# Substitutions in a minibinder against D-alanine–D-alanine ligase

Target, D-alanine–D-alanine ligase: MTRVAVLKGGRSLERQVSLRSGGRVEDALERLGYDVVGIDVRGDLVRELKVVEPAVAFVALHGREGEDGTLQELLELLGIPYTGSGPSACARCWDKVLAKHLMRDAGLPTPDFYAFSEAAFRELGAADALPAIEDRLEFPIVVKPARGGSSLGIKFASSAAQVPSALIAAFSYDRKVVLERHVEGRDLAVSIVAGEALPVVEAVPNDEDFYDFEARYEIGRTTFVCPAELSAADTARAQELALDVWRLFGCRGVARIDLMRDAASGELTVLEANSVPGLTDTSLLPQAADAAGVGFDALIGRLVELALEGVTA

Starting binder: FEVTEYEVEKDGNTYVIAIGKMPDDGDEELKYRVFTKNENTGRSKLEVFDEDEFDFEELLERLGE

Modelled complex:
């Protein structure tokens, strides 16, 4: 009986989502006949793993440590196979500034943006450059923390008067922020497992005003449609772009790439890449898998099998 | 974390002030982050204060400095 350590919880703001993901994963792995040990990542993890001696770790830790490559560095040090991407791909996905520059340099489309640290605004004069930034990006502007997930700290600014409060909100989550041109259109998510794109999920807001990214994935405020109602050609374009990002960042096992399809032009741009996608009952990866005929238990089992096949790239 | 916004008129200028109270990374101690924008000139600044060093009335007196 293969022992799987499910790594979950942690100390970040995403603790509760991570515990929900981890709990669902544990239940699925138990149904599949694995020897399951849940580990809440908040203490001496190295010692705990040496005591547990798992054959493989399932990474269900969202947010800092679980998505920034830190946990993966520890697992590499201990020689424990694990689900999902290694440290370098996690680092590229985690920092939106790094991710957006990598995509731009590779010629992959991402919305126009500027990024600054708190110190740049406080000490280097970036605050006085805001009018020029606003003119170049044009309103609405999306202000977001450079790092983090679950849409934490993301605000729209519809006018210059709204920019100060949007920046302060983003600074509560990260000392570096991104100001990004808003793309009006359709929210798409492409999950990838083992380098193969799953059916596209579209997030459709239940009202006409959806500048609130925090509501993007909430039941009752957003309807998820999978497969997205796109032509076969548009579906293929979205999946191909997501796979280009997957390859560029060196992802493995599983990832989710978030896109916007411009309502006016139909053009696709990449918003972000997620190295540890959510696995809750409202999460997009399980919904995409289900649309492909892959039930939750089968999805979880496949991720474990991919990890056990190792990192023999 | 809460963000409070004020609009203040002083010496013929309109200022927008956004205030947030939050910890630094890894710290438990809270700090004020204050972003002030002069709507007439476009000049802005961001200031950070320890929790017990922030004084809103003193901030208002310094607008435009």
């Amino acid at each position: 009986m293969t022992r799987v350590a499910v790594l979950k919880g942690g100390r970040s703001l995403e603790r509760q989502v991570s515990l929900r993901s981890g709990g669902r994963v544990e239940d699925a792995l138990e149904r599949l006949g694995y020897d399951v040990v849940g580990i809440d990542v908040r203490g001496d993890l190295v010692r705990e793993l040496k005591v547990v001696e798992p054959a493989v770790a399932f990474v269900a830790l969202h947010g800092r440590e679980g998505e920034d490559g830190t946990l993966q560095e520890l697992l590499e040090l201990l020689g424990i196979p694990y689900t999902g991407s290694g440290p370098s791909a996690c680092a590229r996905c985690w920092d939106k500034v790094l991710a957006k520059h990598l995509m731009r340099d590779a010629g992959l489309p991402t919305p126009d943006f500027y990024a600054f640290s708190e110190a740049a605004f406080r000490e280097l004069g970036a605050a006085d450059a805001l009018p020029a930034i606003e003119d170049r990006l044009e309103f609405p502007i999306v202000v977001k923390p450079a790092r983090g997930g679950s849409s934490l700290g993301i605000k729209f600014a519809s006018s210059a008067a709204q920019v100060p409060s949007a920046l302060i909100a983003a600074f509560s989550y990260d000392r570096k922020v991104v100001l990004e041109r808003h793309v009006e259109g359709r929210d798409l998510a492409v999950s990838i497992v083992a380098g193969e794109a799953l059916p596209v999920v579209e997030a459709v807001p239940n009202d006409e005003d959806f500048y609130d990214f925090e509501a993007r994935y909430e039941i009752g405020r957003t309807t998820f449609v999978c497969p997205a109602e796109l032509s076969a050609a548009d579906t293929a374009r979205a999946q191909e772009l997501a796979l280009d990002v997957w390859r560029l960042f060196g992802c493995r096992g599983v990832a989710r790439i978030d896109l916007m399809r411009d309502a006016a032009s139909g053009e696709l741009t990449v918003l972000e890449a997620n190295s540890v996608p959510g696995l809750t009952d409202t999460s997009l990866l399980p919904q995409a898998a289900d649309a492909a005929g892959v039930g939750f238990d089968a999805l979880i089992g496949r991720l474990v099998e991919l990890a056990l096949e190792g990192v023999t790239a | 974390f809460e963000v409070t916004e004020y609009e203040v008129e002083k010496d013929g200028n309109t200022y927008v002030i956004a205030i947030g109270k939050m910890p630094d990374d890894g710290d438990e101690e809270l700090k004020y982050r204050v972003f002030t924008k002069n709507e007439n000139t476009g000049r802005s600044k961001l200031e950070v204060f320890d929790e017990d060093e922030f004084d809103f009335e003193e901030l208002l007196e310094r607008l435009g400095e």

All structures and effects on binding below were computed, not measured.

## Step 1: K37Y

Binder Lys37, on strand 3, formed a salt bridge with target Glu134, hydrogen-bonded to the Ala160 backbone and touched Pro164. K37Y yielded a binder predicted to grip the target more firmly, and became the parent sequence. Tyr37 lay against target Ala160, Ala161 and Pro164, while binder Glu5 gained a hydrogen bond to target Ser165. A ring probably suited this small nonpolar patch better than a flexible, charged chain.

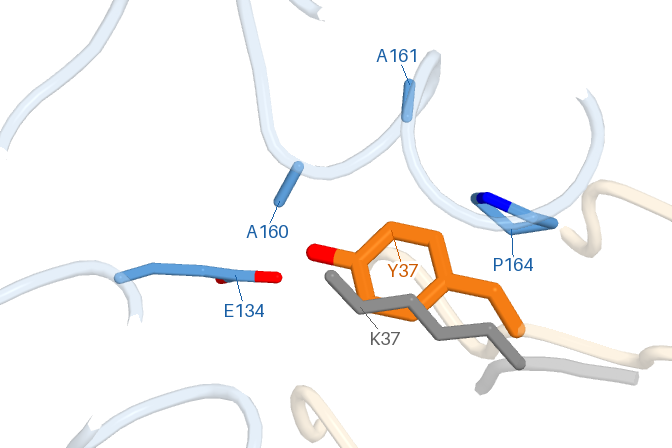
K37Y near target Glu134, Ala160, Ala161 and Pro164, with the old side chain gray, the new one orange and target residues blue. Each close-up shows one of several predicted models, with close polar atoms joined by dashes; a bond that most other predictions lack is treated as absent in the text.

## Step 2: V48Y

Binder Val48, on strand 4, rested against target Arg122. With V48Y, predicted binding deteriorated sharply, and the substitution was dropped. No reliable bound arrangement emerged, so crowding by the larger ring remained only a guess.

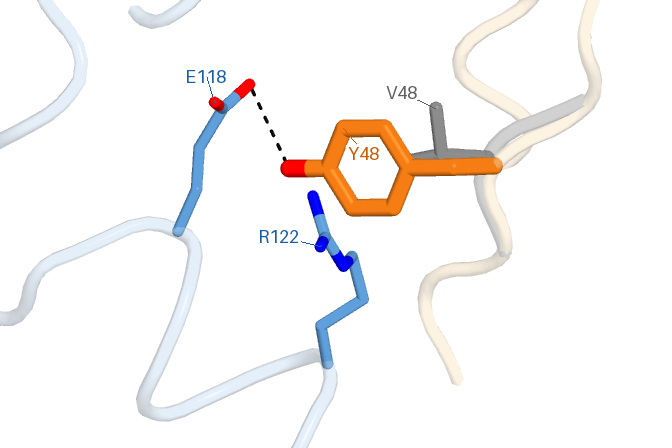
V48Y near target Glu118 and Arg122.

## Step 3: M22F

Binder Met22, on strand 2, touched target Phe171 and Ser172. Modelled binding moved upward after M22F, which was kept. Phe22 had the same partners, so the gain may have come from a rigid ring fitting better beside the target's aromatic side chain.

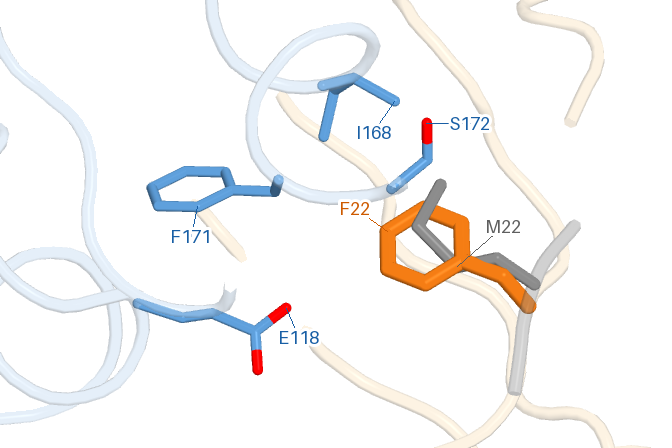
M22F near target Glu118, Ile168, Phe171 and Ser172.

## Step 4: L46Y

Binder Leu46, on strand 4, contacted target Phe121 and Arg122. L46Y gave a firmer predicted grip and joined the parent sequence. Tyr46 retained both contacts, reached target Glu118 and Phe171, and hydrogen-bonded to Glu118. Binder Asp24 also gained a salt bridge with target Arg122. Tyrosine seemed suited to this mixed site, offering a ring to the phenylalanines and a hydroxyl to the acid.

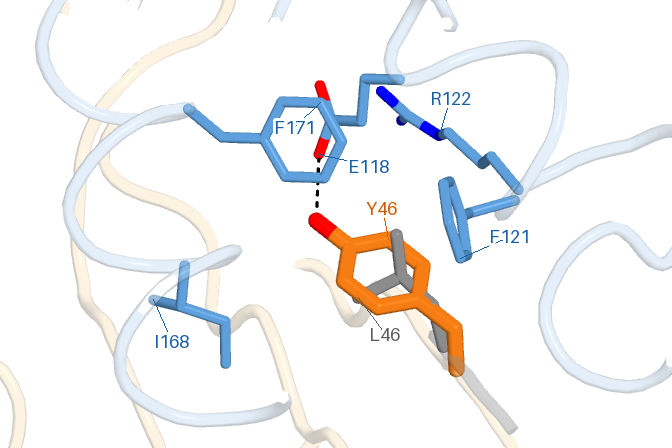
L46Y near target Glu118, Phe121, Arg122, Ile168 and Phe171.

## Step 5: I19R/D25T/K31G/Y46R

Binder Ile19 grazed target Ile168, Asp25 formed a salt bridge with Arg175, Lys31 sat near the like-charged Arg122, and Tyr46 occupied the site around Phe121. Together, the substitutions made predicted binding much worse and were discarded. The complex could not be placed with confidence. Trading Tyr46 for a positive charge beside target Arg122 was a plausible cause, but no substitution was tested alone.

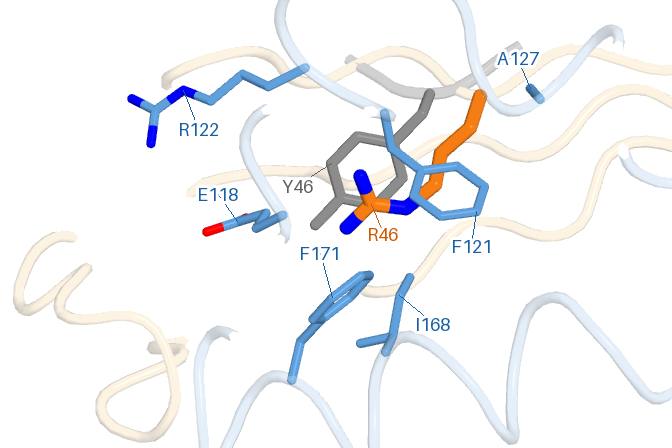
Y46R, overlaid on the parent's pose, near target Glu118, Phe121, Arg122 and Phe171.

## Step 6: G20K/R33W/Y37S/E39R

Binder Gly20 and Glu39 brushed target Ile168 and Ala161, respectively. Binder Arg33 paired with target Glu118 and touched Ile168, while Tyr37 covered Ala160 and Ala161. Computed binding fell steeply for this set, leaving the parent sequence in place. No dependable pose was found. Added bulk near target Ile168 or loss of the Tyr37 ring could have contributed.

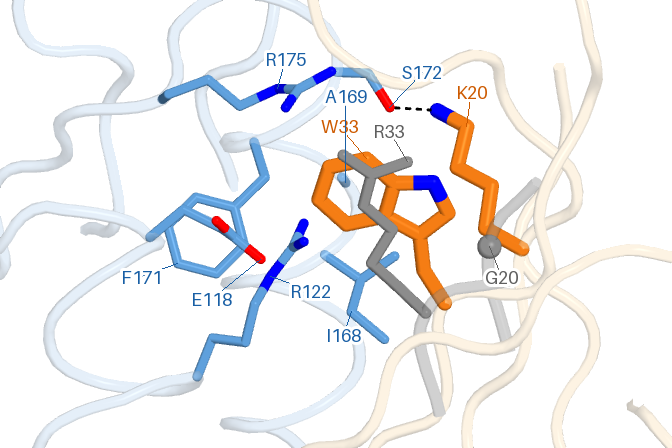
R33W and G20K near target Glu118, Arg122, Ile168, Phe171 and Arg175.

## Step 7: D24R

Binder Asp24, in a loop, formed a salt bridge with target Arg122 but also lay near the negative Glu118. D24R produced a far weaker predicted grip and was rejected. Arg24 paired with target Glu118, hydrogen-bonded to the Phe171 backbone and touched Arg175. However, the Arg122 bridge disappeared, and binder Phe22 and Pro23 lost their contacts with Arg175. The new interactions apparently could not offset those losses.

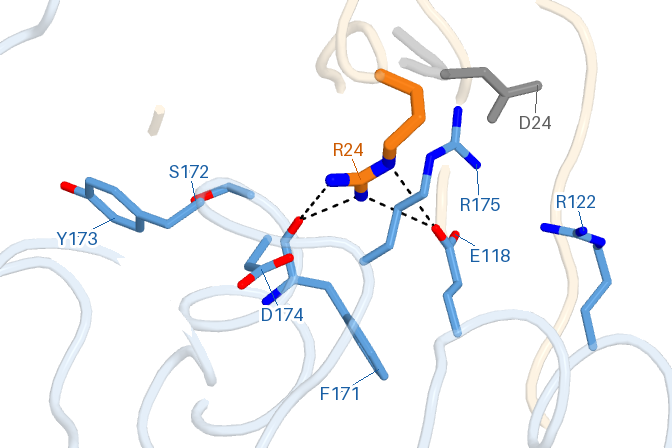
D24R near target Glu118, Arg122, Phe171 and Arg175.

## Step 8: F35L

Binder Phe35, on strand 3, contacted target Phe121, Ala127, Leu130, Pro164, Leu167 and Ile168. Predicted binding held about steady with F35L, and the parent sequence stayed unchanged. Leu35 kept only Pro164, Leu167 and Ile168, but binder Tyr37 now reached Pro164 and Tyr46 reached Ile168. These neighbors may have compensated for the smaller side chain.

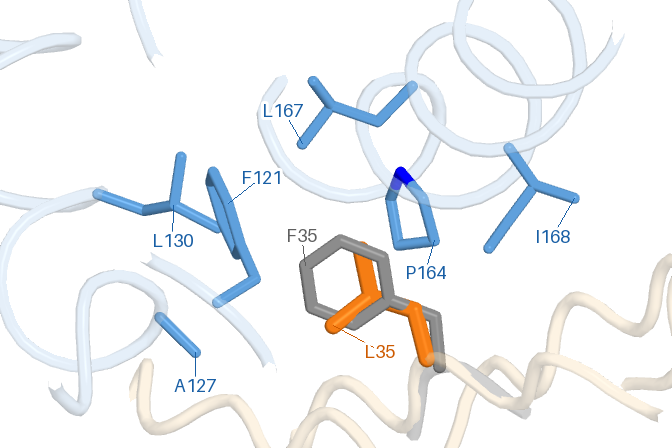
F35L near target Phe121, Ala127, Leu130, Pro164, Leu167 and Ile168.

## Step 9: I19N/F22Y/F35Y/Y46M

Binder Ile19 lay at the edge of target Ile168, and Phe22 touched Phe171, Ser172 and Arg175. Binder Phe35 filled the hydrophobic patch around target Leu167, and Tyr46 hydrogen-bonded to Glu118. Modelled binding dropped far below the parent's, and the set was abandoned. No convincing complex formed. Burying a hydroxyl at position 35 or removing the Tyr46 ring might have been costly, though their effects could not be separated.

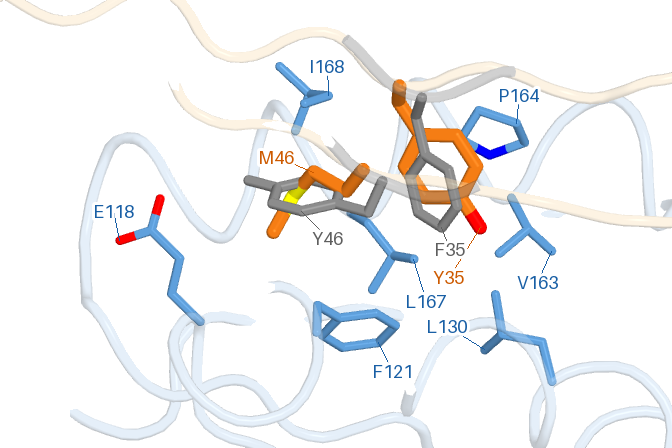
F35Y and Y46M near target Glu118, Phe121, Leu130, Leu167 and Ile168.

## Step 10: G42N

Binder Gly42, on strand 4, made only glancing contact with target Pro131. G42N yielded a binder expected to hold on about as firmly as the parent, and was not retained. Asn42 skimmed target Pro131, Glu134 and Ala160, probably too lightly to matter.

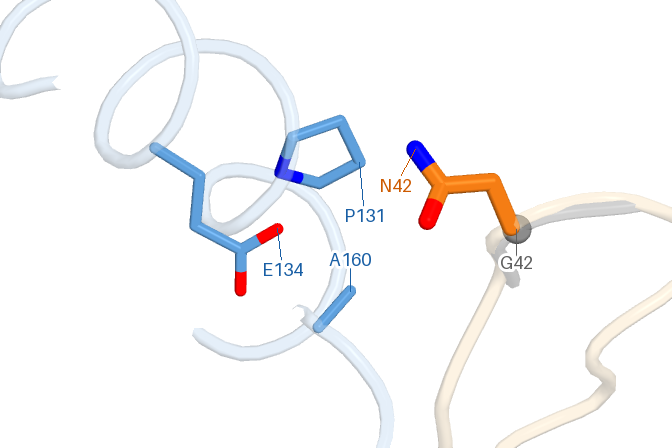
G42N near target Pro131, Glu134 and Ala160.

## Step 11: F1S/D25E/R33F/F35L

Binder Phe1 touched target Ser172, and Asp25 paired with Arg175. Binder Arg33 bridged to target Glu118 and touched Ile168, but lay near the positive Arg122 and Arg175; Phe35 occupied the hydrophobic patch. Predicted binding improved, and this variant became the parent sequence.

Ser1 and Phe33 made only light contacts, and Glu25 touched target Arg175 without a salt bridge. Leu35 and the neighboring tyrosines behaved as in step 8. Since F35L alone had been neutral, the gain probably involved the other substitutions. Relief of charge repulsion at position 33 was one possibility, but it was not isolated.

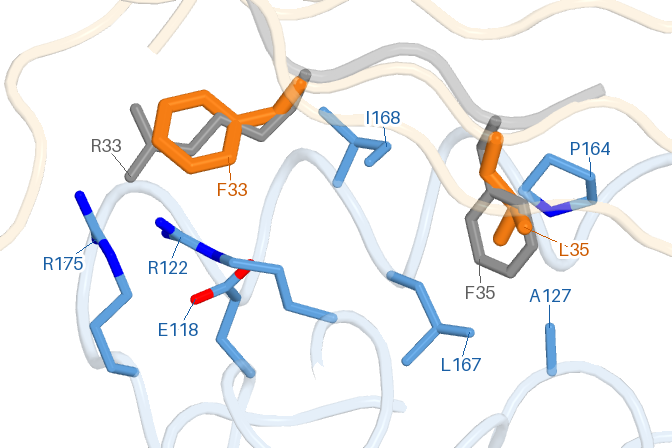
F35L and R33F near target Glu118, Arg122, Pro164, Leu167, Ile168 and Arg175.

## Step 12: Y37K

Binder Tyr37 lay across target Ala160, Ala161 and Pro164. Computed binding moved downward after Y37K, so tyrosine stayed. Lys37 restored the salt bridge to target Glu134 but missed Ala161, and binder Glu5 lost its hydrogen bond to target Ser165. This mirrored step 1, again suggesting that covering the patch mattered more than pairing charges.

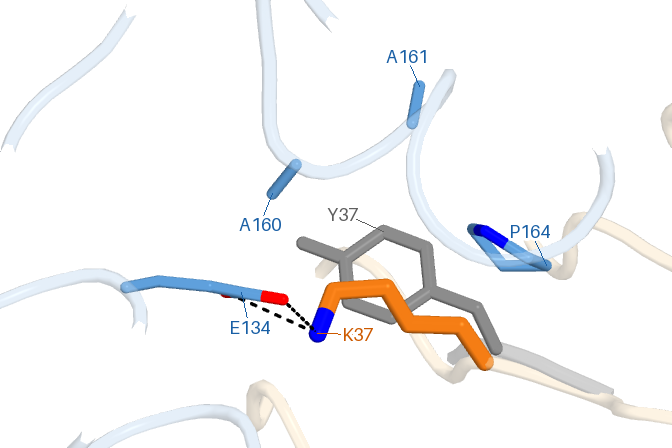
Y37K near target Glu134, Ala160, Ala161 and Pro164.

## Step 13: F33L

Binder Phe33, on strand 3, lightly touched target Glu118, Arg122, Ile168 and Arg175. F33L loosened the predicted grip and was not kept. Leu33 also made only faint contacts, while binder Phe22 gained target Ile168 but lost Phe171 and Arg175. The ring at position 33 may therefore have helped by positioning Phe22.

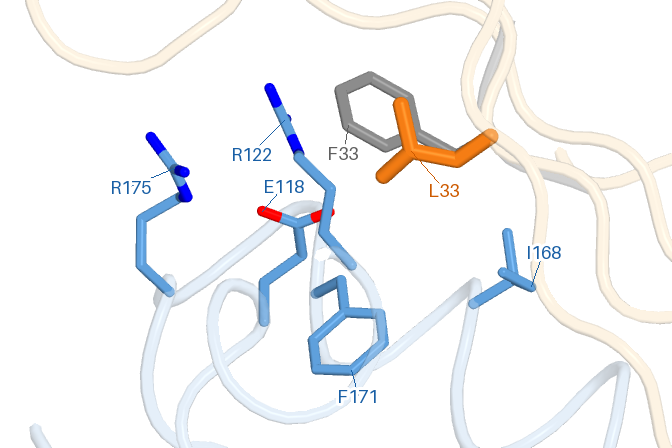
F33L near target Glu118, Arg122, Ile168, Phe171 and Arg175.

## Step 14: L35V

Binder Leu35 sat against target Pro164, Leu167 and Ile168. Predicted binding deteriorated with L35V, and leucine remained. Val35 no longer reached target Leu167, and binder Tyr46 lost Ile168. Valine was probably too short for a patch that had accepted either leucine or phenylalanine.

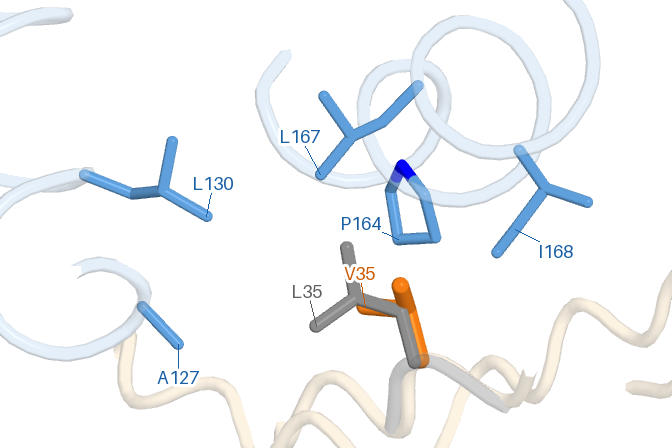
L35V near target Ala127, Leu130, Pro164, Leu167 and Ile168.

## The resulting design and the target's preferences

The best design came from step 11 and carried F1S/M22F/D25E/R33F/F35L/K37Y/L46Y. It had a confidently modelled interface and was predicted to bind far better than the starting binder.

Final binder: SEVTEYEVEKDGNTYVIAIGKFPDEGDEELKYFVLTYNENTGRSKYEVFDEDEFDFEELLERLGE

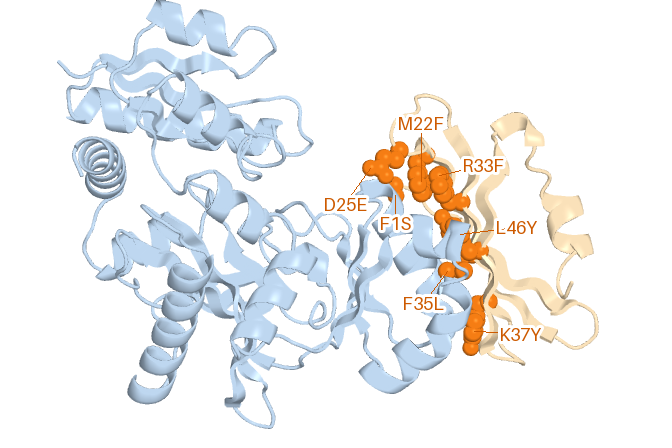
The final complex, with the target pale blue, the binder pale orange and side chains that differ from the start as orange spheres.

The predictions favored nonpolar side chains laid across the target's helices. At binder position 35, leucine or phenylalanine reached the patch formed by target Pro164, Leu167 and Ile168. Binder Tyr37 covered target Ala160, Ala161 and Pro164, and Phe22 met Phe171. Binder Tyr46 combined contact with target Phe121 and Phe171 with a hydrogen bond to Glu118. Phenylalanine was also preferred to leucine at binder position 33, perhaps as a support.

Around these residues, the predictions favored keeping binder Asp24 opposite target Arg122, and the compact Val48 beside that same arginine. They disfavored arginine at 24, lysine at 37, valine at 35 and tyrosine at 48. A new salt bridge did not improve predicted binding in the single substitutions that introduced one, where existing contacts were lost in exchange.